# Reading a nanobody interface on a FAS1 domain

The surface this nanobody covers is part helix and part loop. The helices present acidic side chains alongside several leucines, while the loops add a proline, an arginine and a mix of other residues. This surface belongs to a FAS1 domain-containing protein from the fabids. Every structure and every effect on binding described here comes from computation, and none has been measured in an experiment.

Target sequence: MGLQHLFMILFLFGFAKSQPTIHPFNHTDLQAAIGDMRARSFYGFAMLLQMLNGTSQPSRELTYLMPGDRELSASAMSADEIEDFLLSHAILMPLYFNDLSHFPTGTLVPSGMDSRMIRIHNRGRGDYFVNNAQIVSVNVCLNSVIKCHGVDAIIEYD

Starting nanobody: EVQLVESGGGLVQPGGSLTLSCAASGMTFEFATMAWYRQAPGKKRELVAGITWSGRTNYMDSVKGRFTISRDNAKNSVYLQMNSLRAEDTAVYYCARKEKSSLRPEAPGPSWGQGTLVTVSS

Predicted complex (target, then binder):
Amino acid sequence: MGLQHLFMILFLFGFAKSQPTIHPFNHTDLQAAIGDMRARSFYGFAMLLQMLNGTSQPSRELTYLMPGDRELSASAMSADEIEDFLLSHAILMPLYFNDLSHFPTGTLVPSGMDSRMIRIHNRGRGDYFVNNAQIVSVNVCLNSVIKCHGVDAIIEYD
Amino acid sequence: EVQLVESGGGLVQPGGSLTLSCAASGMTFEFATMAWYRQAPGKKRELVAGITWSGRTNYMDSVKGRFTISRDNAKNSVYLQMNSLRAEDTAVYYCARKEKSSLRPEAPGPSWGQGTLVTVSS
Repeated sequence: MGLQHLFMILFLFGFAKSQPTIHPFNHTDLQAAIGDMRARSFYGFAMLLQMLNGTSQPSRELTYLMPGDRELSASAMSADEIEDFLLSHAILMPLYFNDLSHFPTGTLVPSGMDSRMIRIHNRGRGDYFVNNAQIVSVNVCLNSVIKCHGVDAIIEYD
Repeated sequence: EVQLVESGGGLVQPGGSLTLSCAASGMTFEFATMAWYRQAPGKKRELVAGITWSGRTNYMDSVKGRFTISRDNAKNSVYLQMNSLRAEDTAVYYCARKEKSSLRPEAPGPSWGQGTLVTVSS
């Protein structure tokens, strides 16, 4: 248990780490995303995430698709439904809008809802949709490994 | 396919402790809501404890303060620490993946383990 043993362990991790390791986001990453959401007037979505603050952290980067405050206030979402709502508004990959805009129309990406996919499609001229909802505010989260975009409706699944 | 494998059951004296483990595979574990159910002979299966993907927990009233559910996403595992065991805790304990993040007592999710027997006997 000497210093040489500890150094060898750290050394092996450093050199043997030729494969990228998935880095879970943490409190700092979540708070940075929440700050960006608030700065762009996504107060409702930020509040929902803040209510889960201090709980377990997902081990992967993701993209949130955020309805605006008007859409959220019009929904009759109960407190029990918040966690499922957040999963239904998450793509399990970190996607900037430029990444999204290069998918062939009809591309399916995994959502936070187990076994459920989000369909990305376009109608040209920058009109990009995730299922029923149009992306209307792009790249809202800029200071975190969490990506986020604003959408004009609650995302629905078939 | 989703597979849930329970372990850690056994015979224990009243007042004793036991830790149940559940290893999950074939699923995106870090976003799953997991639960422990139990079924005693002649009784219906009942929710004992649940934990959502965000770490929110709930417990049936009779086990609050004695049982603790936890998860380890790196190991795709959920645990049930059972302390101060009583004879009425004797049951087959089942790990389950819930369809929704709700921790309310309702129909279990589509996936169950095979169960592990816990016997509390003097």

Residues are numbered sequentially along each chain, not by an antibody scheme. The binder meets the target through three loops, CDR1, CDR2 and CDR3. Each variant is made from, and compared with, the current lead, meaning the best design so far.

## CDR2 and the helical surface

Do S54Y and G55N together make this a better or a worse binder?

Result: A worse binder, by prediction. Binder Ser54 hydrogen-bonds to target Glu83. Tyrosine gives up that bond and rests against target Leu52 and Glu83, while the new Asn55 only grazes target Thr55 and Ser56. The lost bond is a plausible cause, though the two mutations cannot be separated.

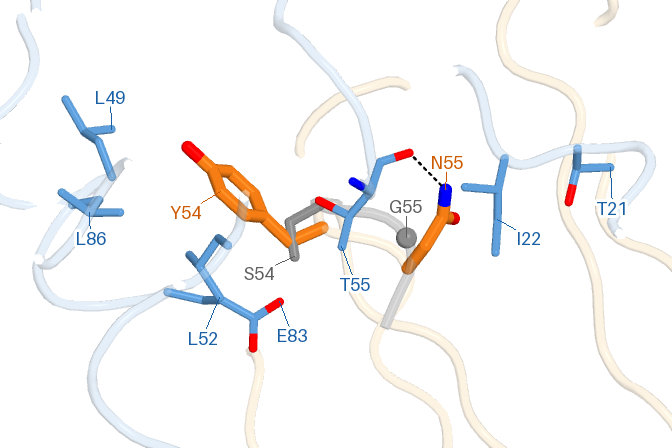
S54Y and G55N near target Leu52, Thr55, Glu83 and Leu86, with old side chains in gray, new ones in orange and target residues in blue. The close-ups each come from a single predicted structure, whose polar contacts are dashed; the discussion ignores those that don't recur across predictions.

Does S54T improve recognition of the target?

Result: No, predicted recognition is about the same. Threonine keeps a hydroxyl and the bond to target Glu83. It also touches target Leu52, but binder Trp53 loses its own contact there, so the changes may cancel. The starting design remains the current lead.

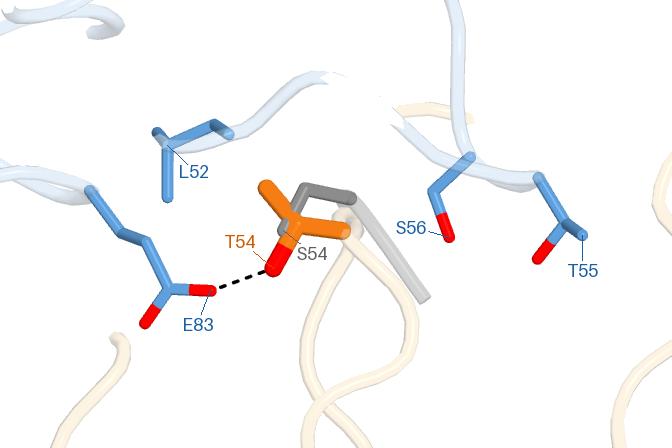
S54T beside target Leu52, Thr55, Ser56 and Glu83.

## The polar contacts of CDR1 and CDR3

What is your verdict on E30S with R104H: a help, a hindrance or neither?

Result: A hindrance to predicted binding. Binder Glu30 hydrogen-bonds to target Ser59, whereas serine merely brushes target Arg60. Binder Arg104 forms a salt bridge with target Asp80, whereas histidine finds no lasting partner. Binder Arg56 picks up a bridge to that aspartate, apparently without making up for the losses.

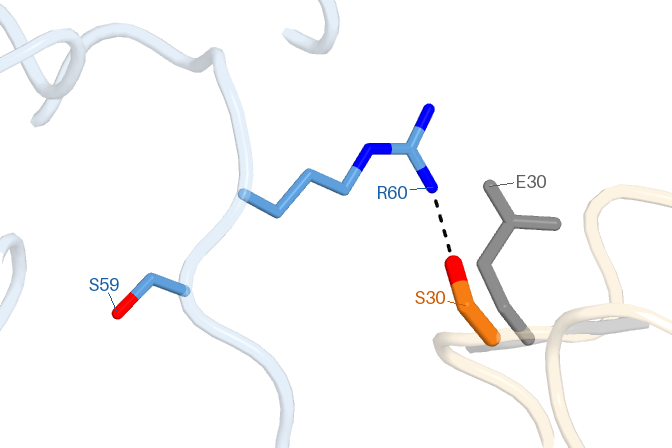
E30S beside target Ser59 and Arg60.

Is binding impaired by K100R with S101H?

Result: Yes, predicted binding is severely impaired. Binder Lys100 hardly reaches target Asp84, but binder Ser101 holds it through backbone and side-chain hydrogen bonds. The variant cannot be placed reliably on the target. A histidine ring may not fit where serine does, although K100R could share the blame.

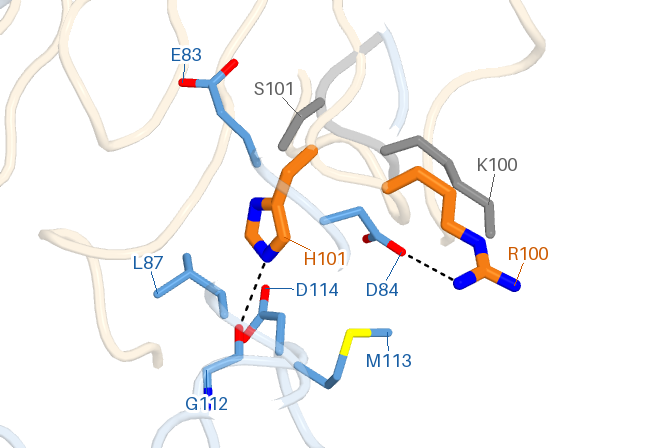
K100R and S101H near target Glu83, Asp84, Leu87 and Asp114.

## Around the target's Glu83, Leu87 and Pro58

What do T52Y and S54Q together do to affinity?

Result: They lower predicted affinity sharply. Binder Thr52 and Ser54 both offer short hydroxyl side chains to target Glu83, whose carboxylate readily accepts hydrogen bonds. With both replaced, no dependable binding arrangement emerges. Tyrosine and glutamine can also donate hydrogen bonds, but are probably too long to do so from here.

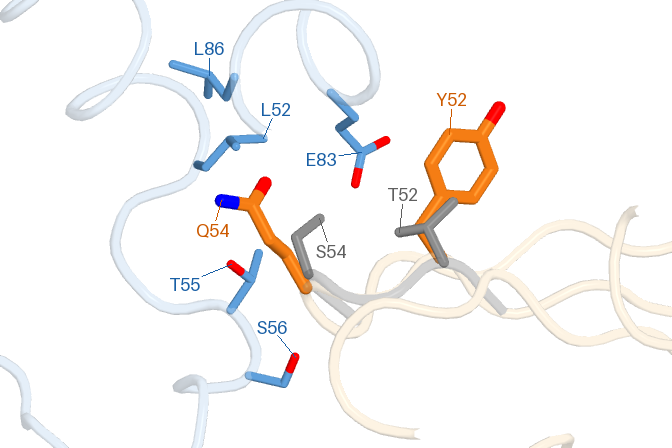
T52Y and S54Q, laid onto the earlier design's pose, near target Leu52, Glu83 and Leu86.

Is the binder better or worse with F31G and K100N?

Result: Far worse, as computed. Binder Phe31 lies against target Pro58, Arg60, Leu62, Leu87 and Leu92, a largely hydrophobic patch that glycine has no side chain to cover. The variant's position on the target is uncertain. Since binder Lys100 makes so little contact, the missing ring is the likelier cause, but this pair does not isolate it.

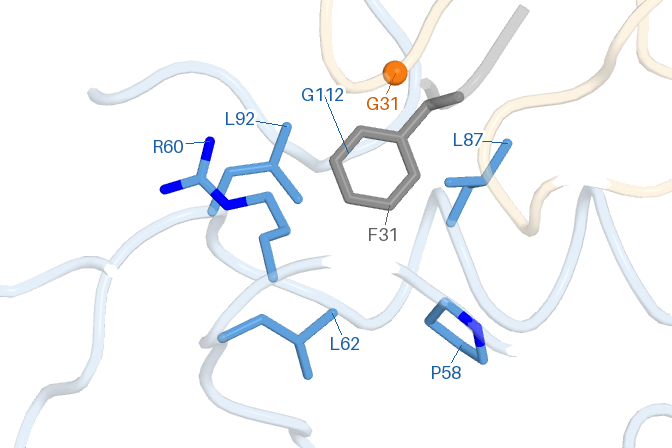
F31G among target Pro58, Arg60, Leu62, Leu87 and Leu92.

Does W53K confer better recognition of the target?

Result: No, predicted recognition worsens greatly. Binder Trp53 spreads its indole across target Leu52, Pro58, Glu83 and Leu87. Lysine might seem a good partner for the glutamate, yet no convincing complex forms in the model. A thin, charged chain is probably a poor cover for the surrounding nonpolar surface.

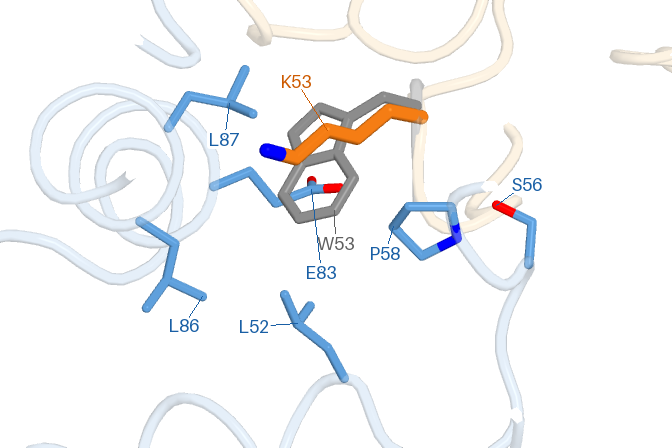
W53K, laid onto the earlier design's pose, among target Leu52, Pro58, Glu83, Leu86 and Leu87.

Would you call S54G a help, a hindrance or neither?

Result: A hindrance, according to the prediction. Glycine removes the hydroxyl that binder Ser54 presents to target Glu83, and the binding geometry becomes unclear. As threonine is tolerated here, the hydroxyl appears to matter, though glycine's extra backbone freedom may also contribute.

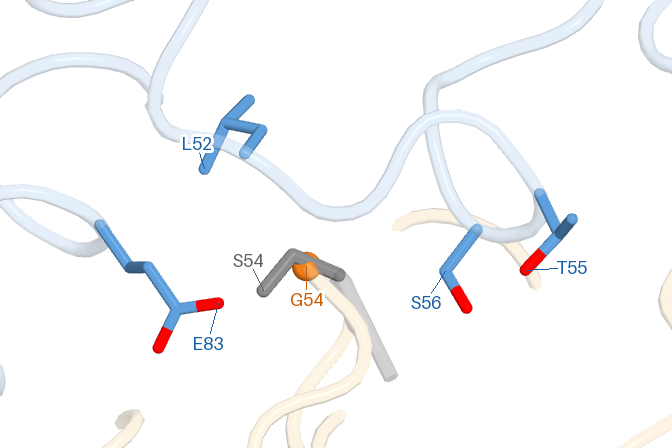
S54G beside target Leu52, Thr55, Ser56 and Glu83.

Does W53M impair binding?

Result: Yes, modelled binding suffers badly. Methionine is hydrophobic, but like lysine it leaves the binder without a well-defined placement. This suggests that hydrophobicity is not enough, and that spanning target Pro58 and the helical leucines takes the broad, flat ring of binder Trp53.

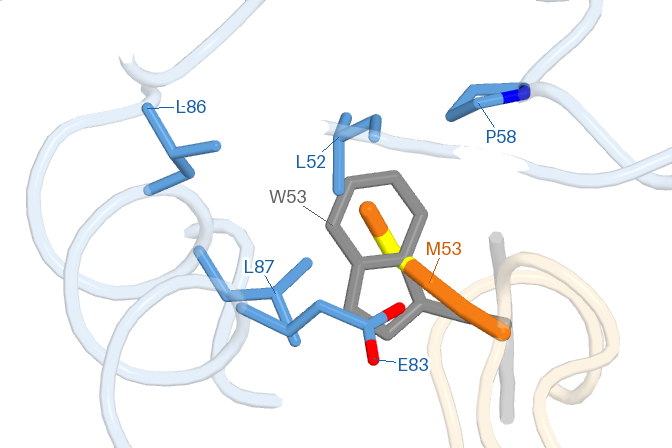
W53M among target Leu52, Pro58, Glu83, Leu86 and Leu87.

How does E30K affect affinity?

Result: It lowers expected affinity by a large margin. The mutation replaces the binder carboxylate that hydrogen-bonds to target Ser59 with a positive charge, close to target Arg60. Repulsion is a reasonable inference, although the variant's structure is too uncertain to show it.

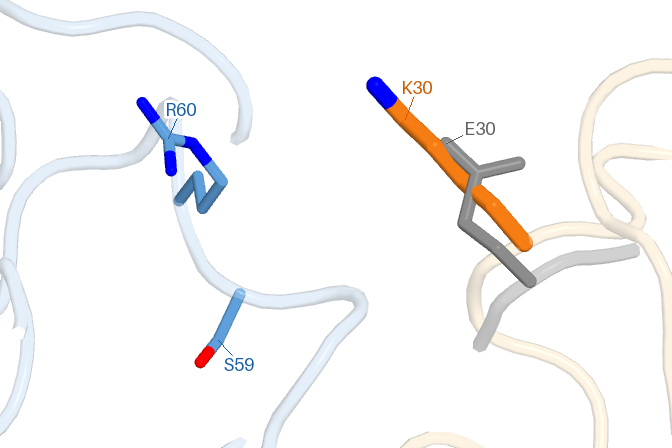
E30K beside target Ser59 and Arg60.

Does T52S turn this into a better or a worse binder?

Result: A better binder, by prediction. Binder Ser52 keeps the hydrogen bond to target Glu83 but no longer presses against it. Binder Ser54 and Arg56 now close in on that glutamate, and Ser54 adds a backbone hydrogen bond to it. Removing a methyl group seems to let the loop settle more snugly. This variant becomes the current lead.

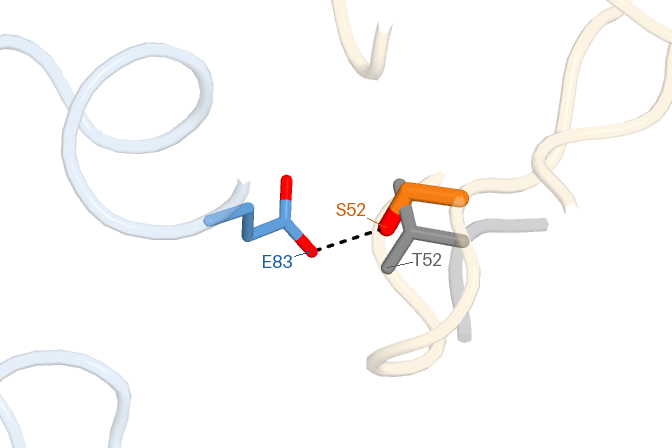
T52S beside target Glu83.

## CDR1 and the target's loops

Does F31L improve recognition?

Result: No, computed recognition is essentially unaffected. In the current lead, binder Phe31 touches target Pro58, Arg60, Leu87 and Leu92. Leucine keeps all but the arginine, while binder Ser54 loses its backbone bond to target Glu83. Covering the nonpolar residues appears to be enough. The current lead stays.

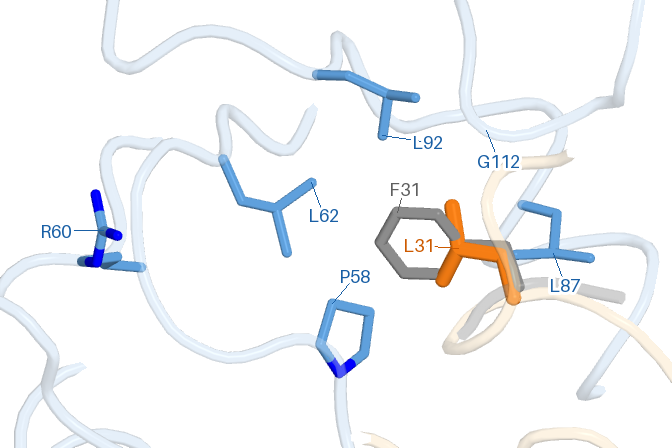
F31L among target Pro58, Arg60, Leu62, Leu87 and Leu92.

Is F31M a help, a hindrance or neither?

Result: Neither, really, for predicted binding. Like leucine, methionine reaches target Pro58, Leu87 and Leu92 and lets go of Arg60. Binder position 31 therefore seems to need hydrophobic bulk, with or without an aromatic ring. The mutation is not kept.

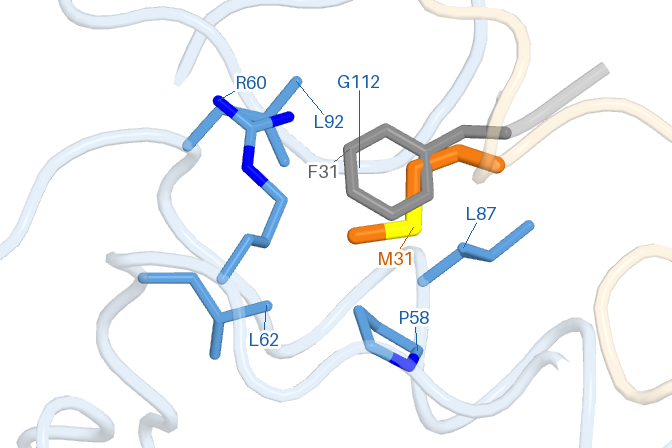
F31M among target Pro58, Arg60, Leu62, Leu87 and Leu92.

Is binding impaired by E30Y?

Result: Yes, the predicted loss is large. In the current lead, binder Glu30 touches target Pro58, hydrogen-bonds to the backbone of Ser59 and forms a salt bridge with Arg60. Tyrosine bonds to the proline's backbone instead and leans on the arginine without pairing its charge. The binder shifts: its Phe31 and Trp53 both leave target Pro58, and its Ser54 loses the backbone bond to target Glu83. The glutamate may thus help align the whole interface.

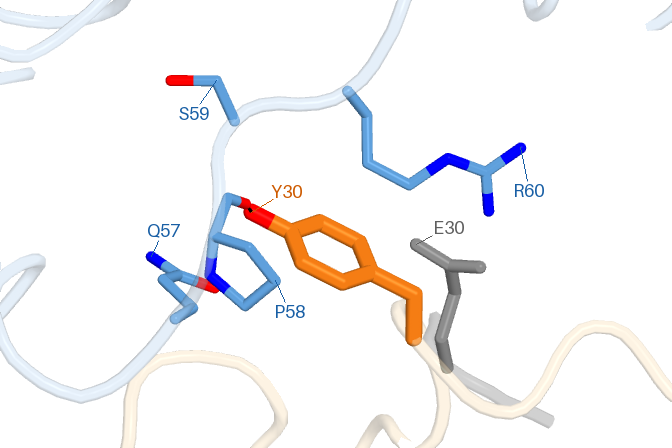
E30Y beside target Gln57, Pro58, Ser59 and Arg60.

## Across the three binder loops

What do F31L and S54T together do to affinity?

Result: They raise predicted affinity. Binder Leu31 holds target Pro58, Leu87 and Leu92. Binder Thr54 loses serine's backbone bond to target Glu83, but keeps the side-chain bond and reaches target Leu52. In CDR3, Ser102 gains contact with target Asp80. Each mutation is neutral alone, S54T in a design that still has Thr52, so the benefit seems to depend on context. Both join T52S in the current lead.

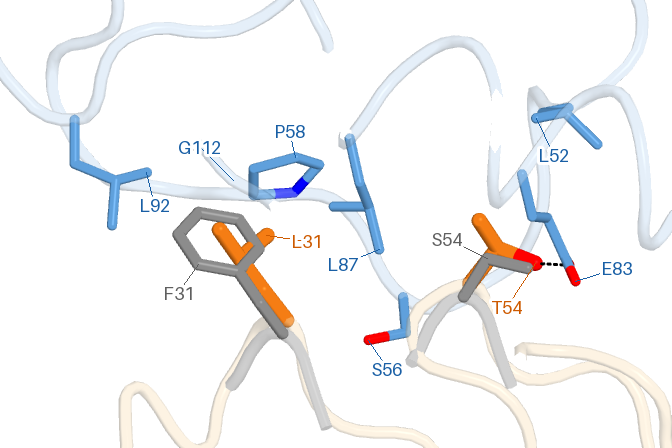
F31L and S54T near target Leu52, Pro58, Glu83, Leu87 and Leu92.

Does the reversal S52T now give a better or a worse binder?

Result: A worse binder, as modelled. Threonine keeps the hydrogen bond and again presses on target Glu83. Binder Trp53 regains target Leu52, and binder Arg104 its salt bridge to target Asp80. However, binder Arg56 comes away from target Ala79 and Asp80, and binder Ser101 from that same aspartate. The extra methyl probably alters how the binder sits on the helix. Ser52 stays in the current lead.

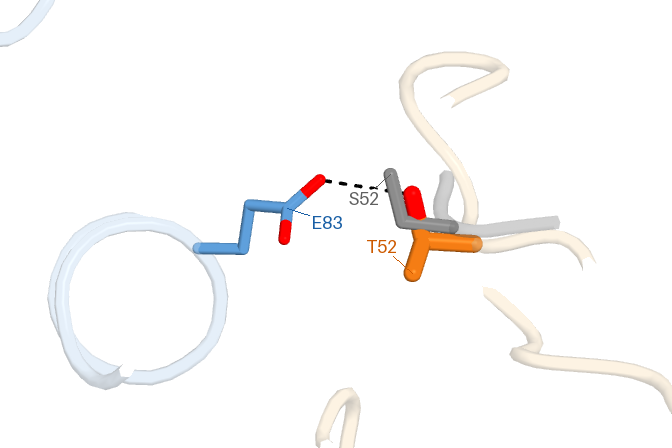
S52T beside target Glu83.

Does G109V confer better recognition?

Result: Yes, predicted recognition improves. Neither glycine nor valine at this CDR3 position makes sustained contact with the target. Elsewhere, binder Lys100 comes to rest on target Asp84, while binder Ser102 leaves target Asp80. These contacts do not clearly explain the gain, though valine may restrict the loop's shape. The mutation is carried into the current lead.

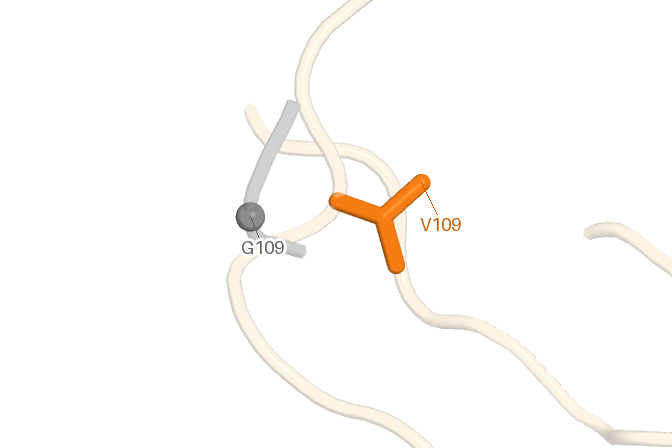
G109V, with no target residue close enough to be drawn.

What is your verdict on T54H: a help, a hindrance or neither?

Result: A hindrance to computed binding. Histidine still touches target Leu52 and Glu83, and adds hydrogen bonds to the backbone of the target's Gly54 and Ser56. It loses threonine's bond to target Glu83, however, and binder Arg97 fits less closely against target Asp114. The new bonds apparently cannot replace the one to the carboxylate, and the mutation is dropped.

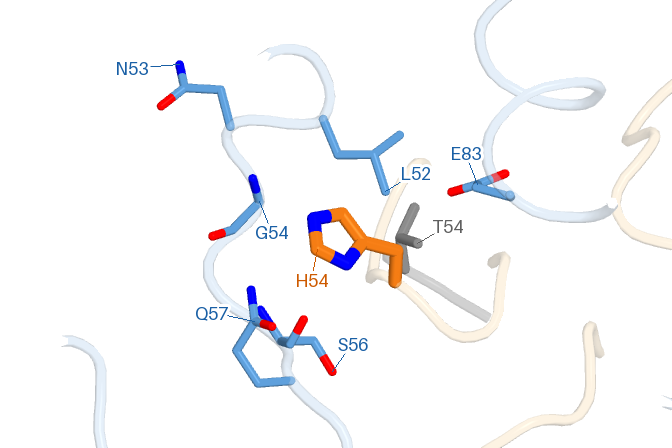
T54H near target Leu52, Gly54, Ser56 and Glu83.

## The whole interface

The best design overall carries F31L, T52S, S54T and G109V. It is predicted to bind far better than the start, and its interface is modelled with confidence.

Final nanobody: EVQLVESGGGLVQPGGSLTLSCAASGMTFELATMAWYRQAPGKKRELVAGISWTGRTNYMDSVKGRFTISRDNAKNSVYLQMNSLRAEDTAVYYCARKEKSSLRPEAPVPSWGQGTLVTVSS

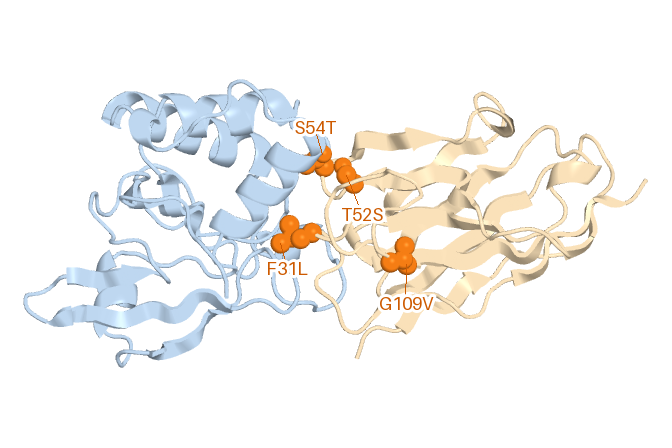
The final complex, with the target in pale blue, the binder in pale orange and side chains that differ from the start as orange spheres.

Around target Glu83, the predictions favor small hydroxyl side chains: serine at binder position 52 and, in this combination, threonine at 54, with binder Arg56 supplying a salt bridge. Over the hydrophobic patch around target Pro58 and Leu87, they favor tryptophan at binder position 53 and a sizeable nonpolar residue at 31, where leucine, methionine and phenylalanine are comparable as single changes.

The other contacts are largely polar. Binder Glu30 pairs with target Arg60, binder Arg97 pairs with target Asp114, and binder Ser101 hydrogen-bonds to target Asp84. The case for binder Arg56 and Arg97 rests on contacts alone, since neither is mutated. Valine is preferred to glycine at binder position 109, probably for an indirect reason.

In the binder, the predictions argue against lysine or tyrosine at 30, threonine at 52, lysine or methionine at 53, and any residue at 54 that gives up the hydrogen bond to target Glu83. Glycine at 31 and bulky residues at 52 or 101 also look best avoided, though that evidence comes only from paired mutations.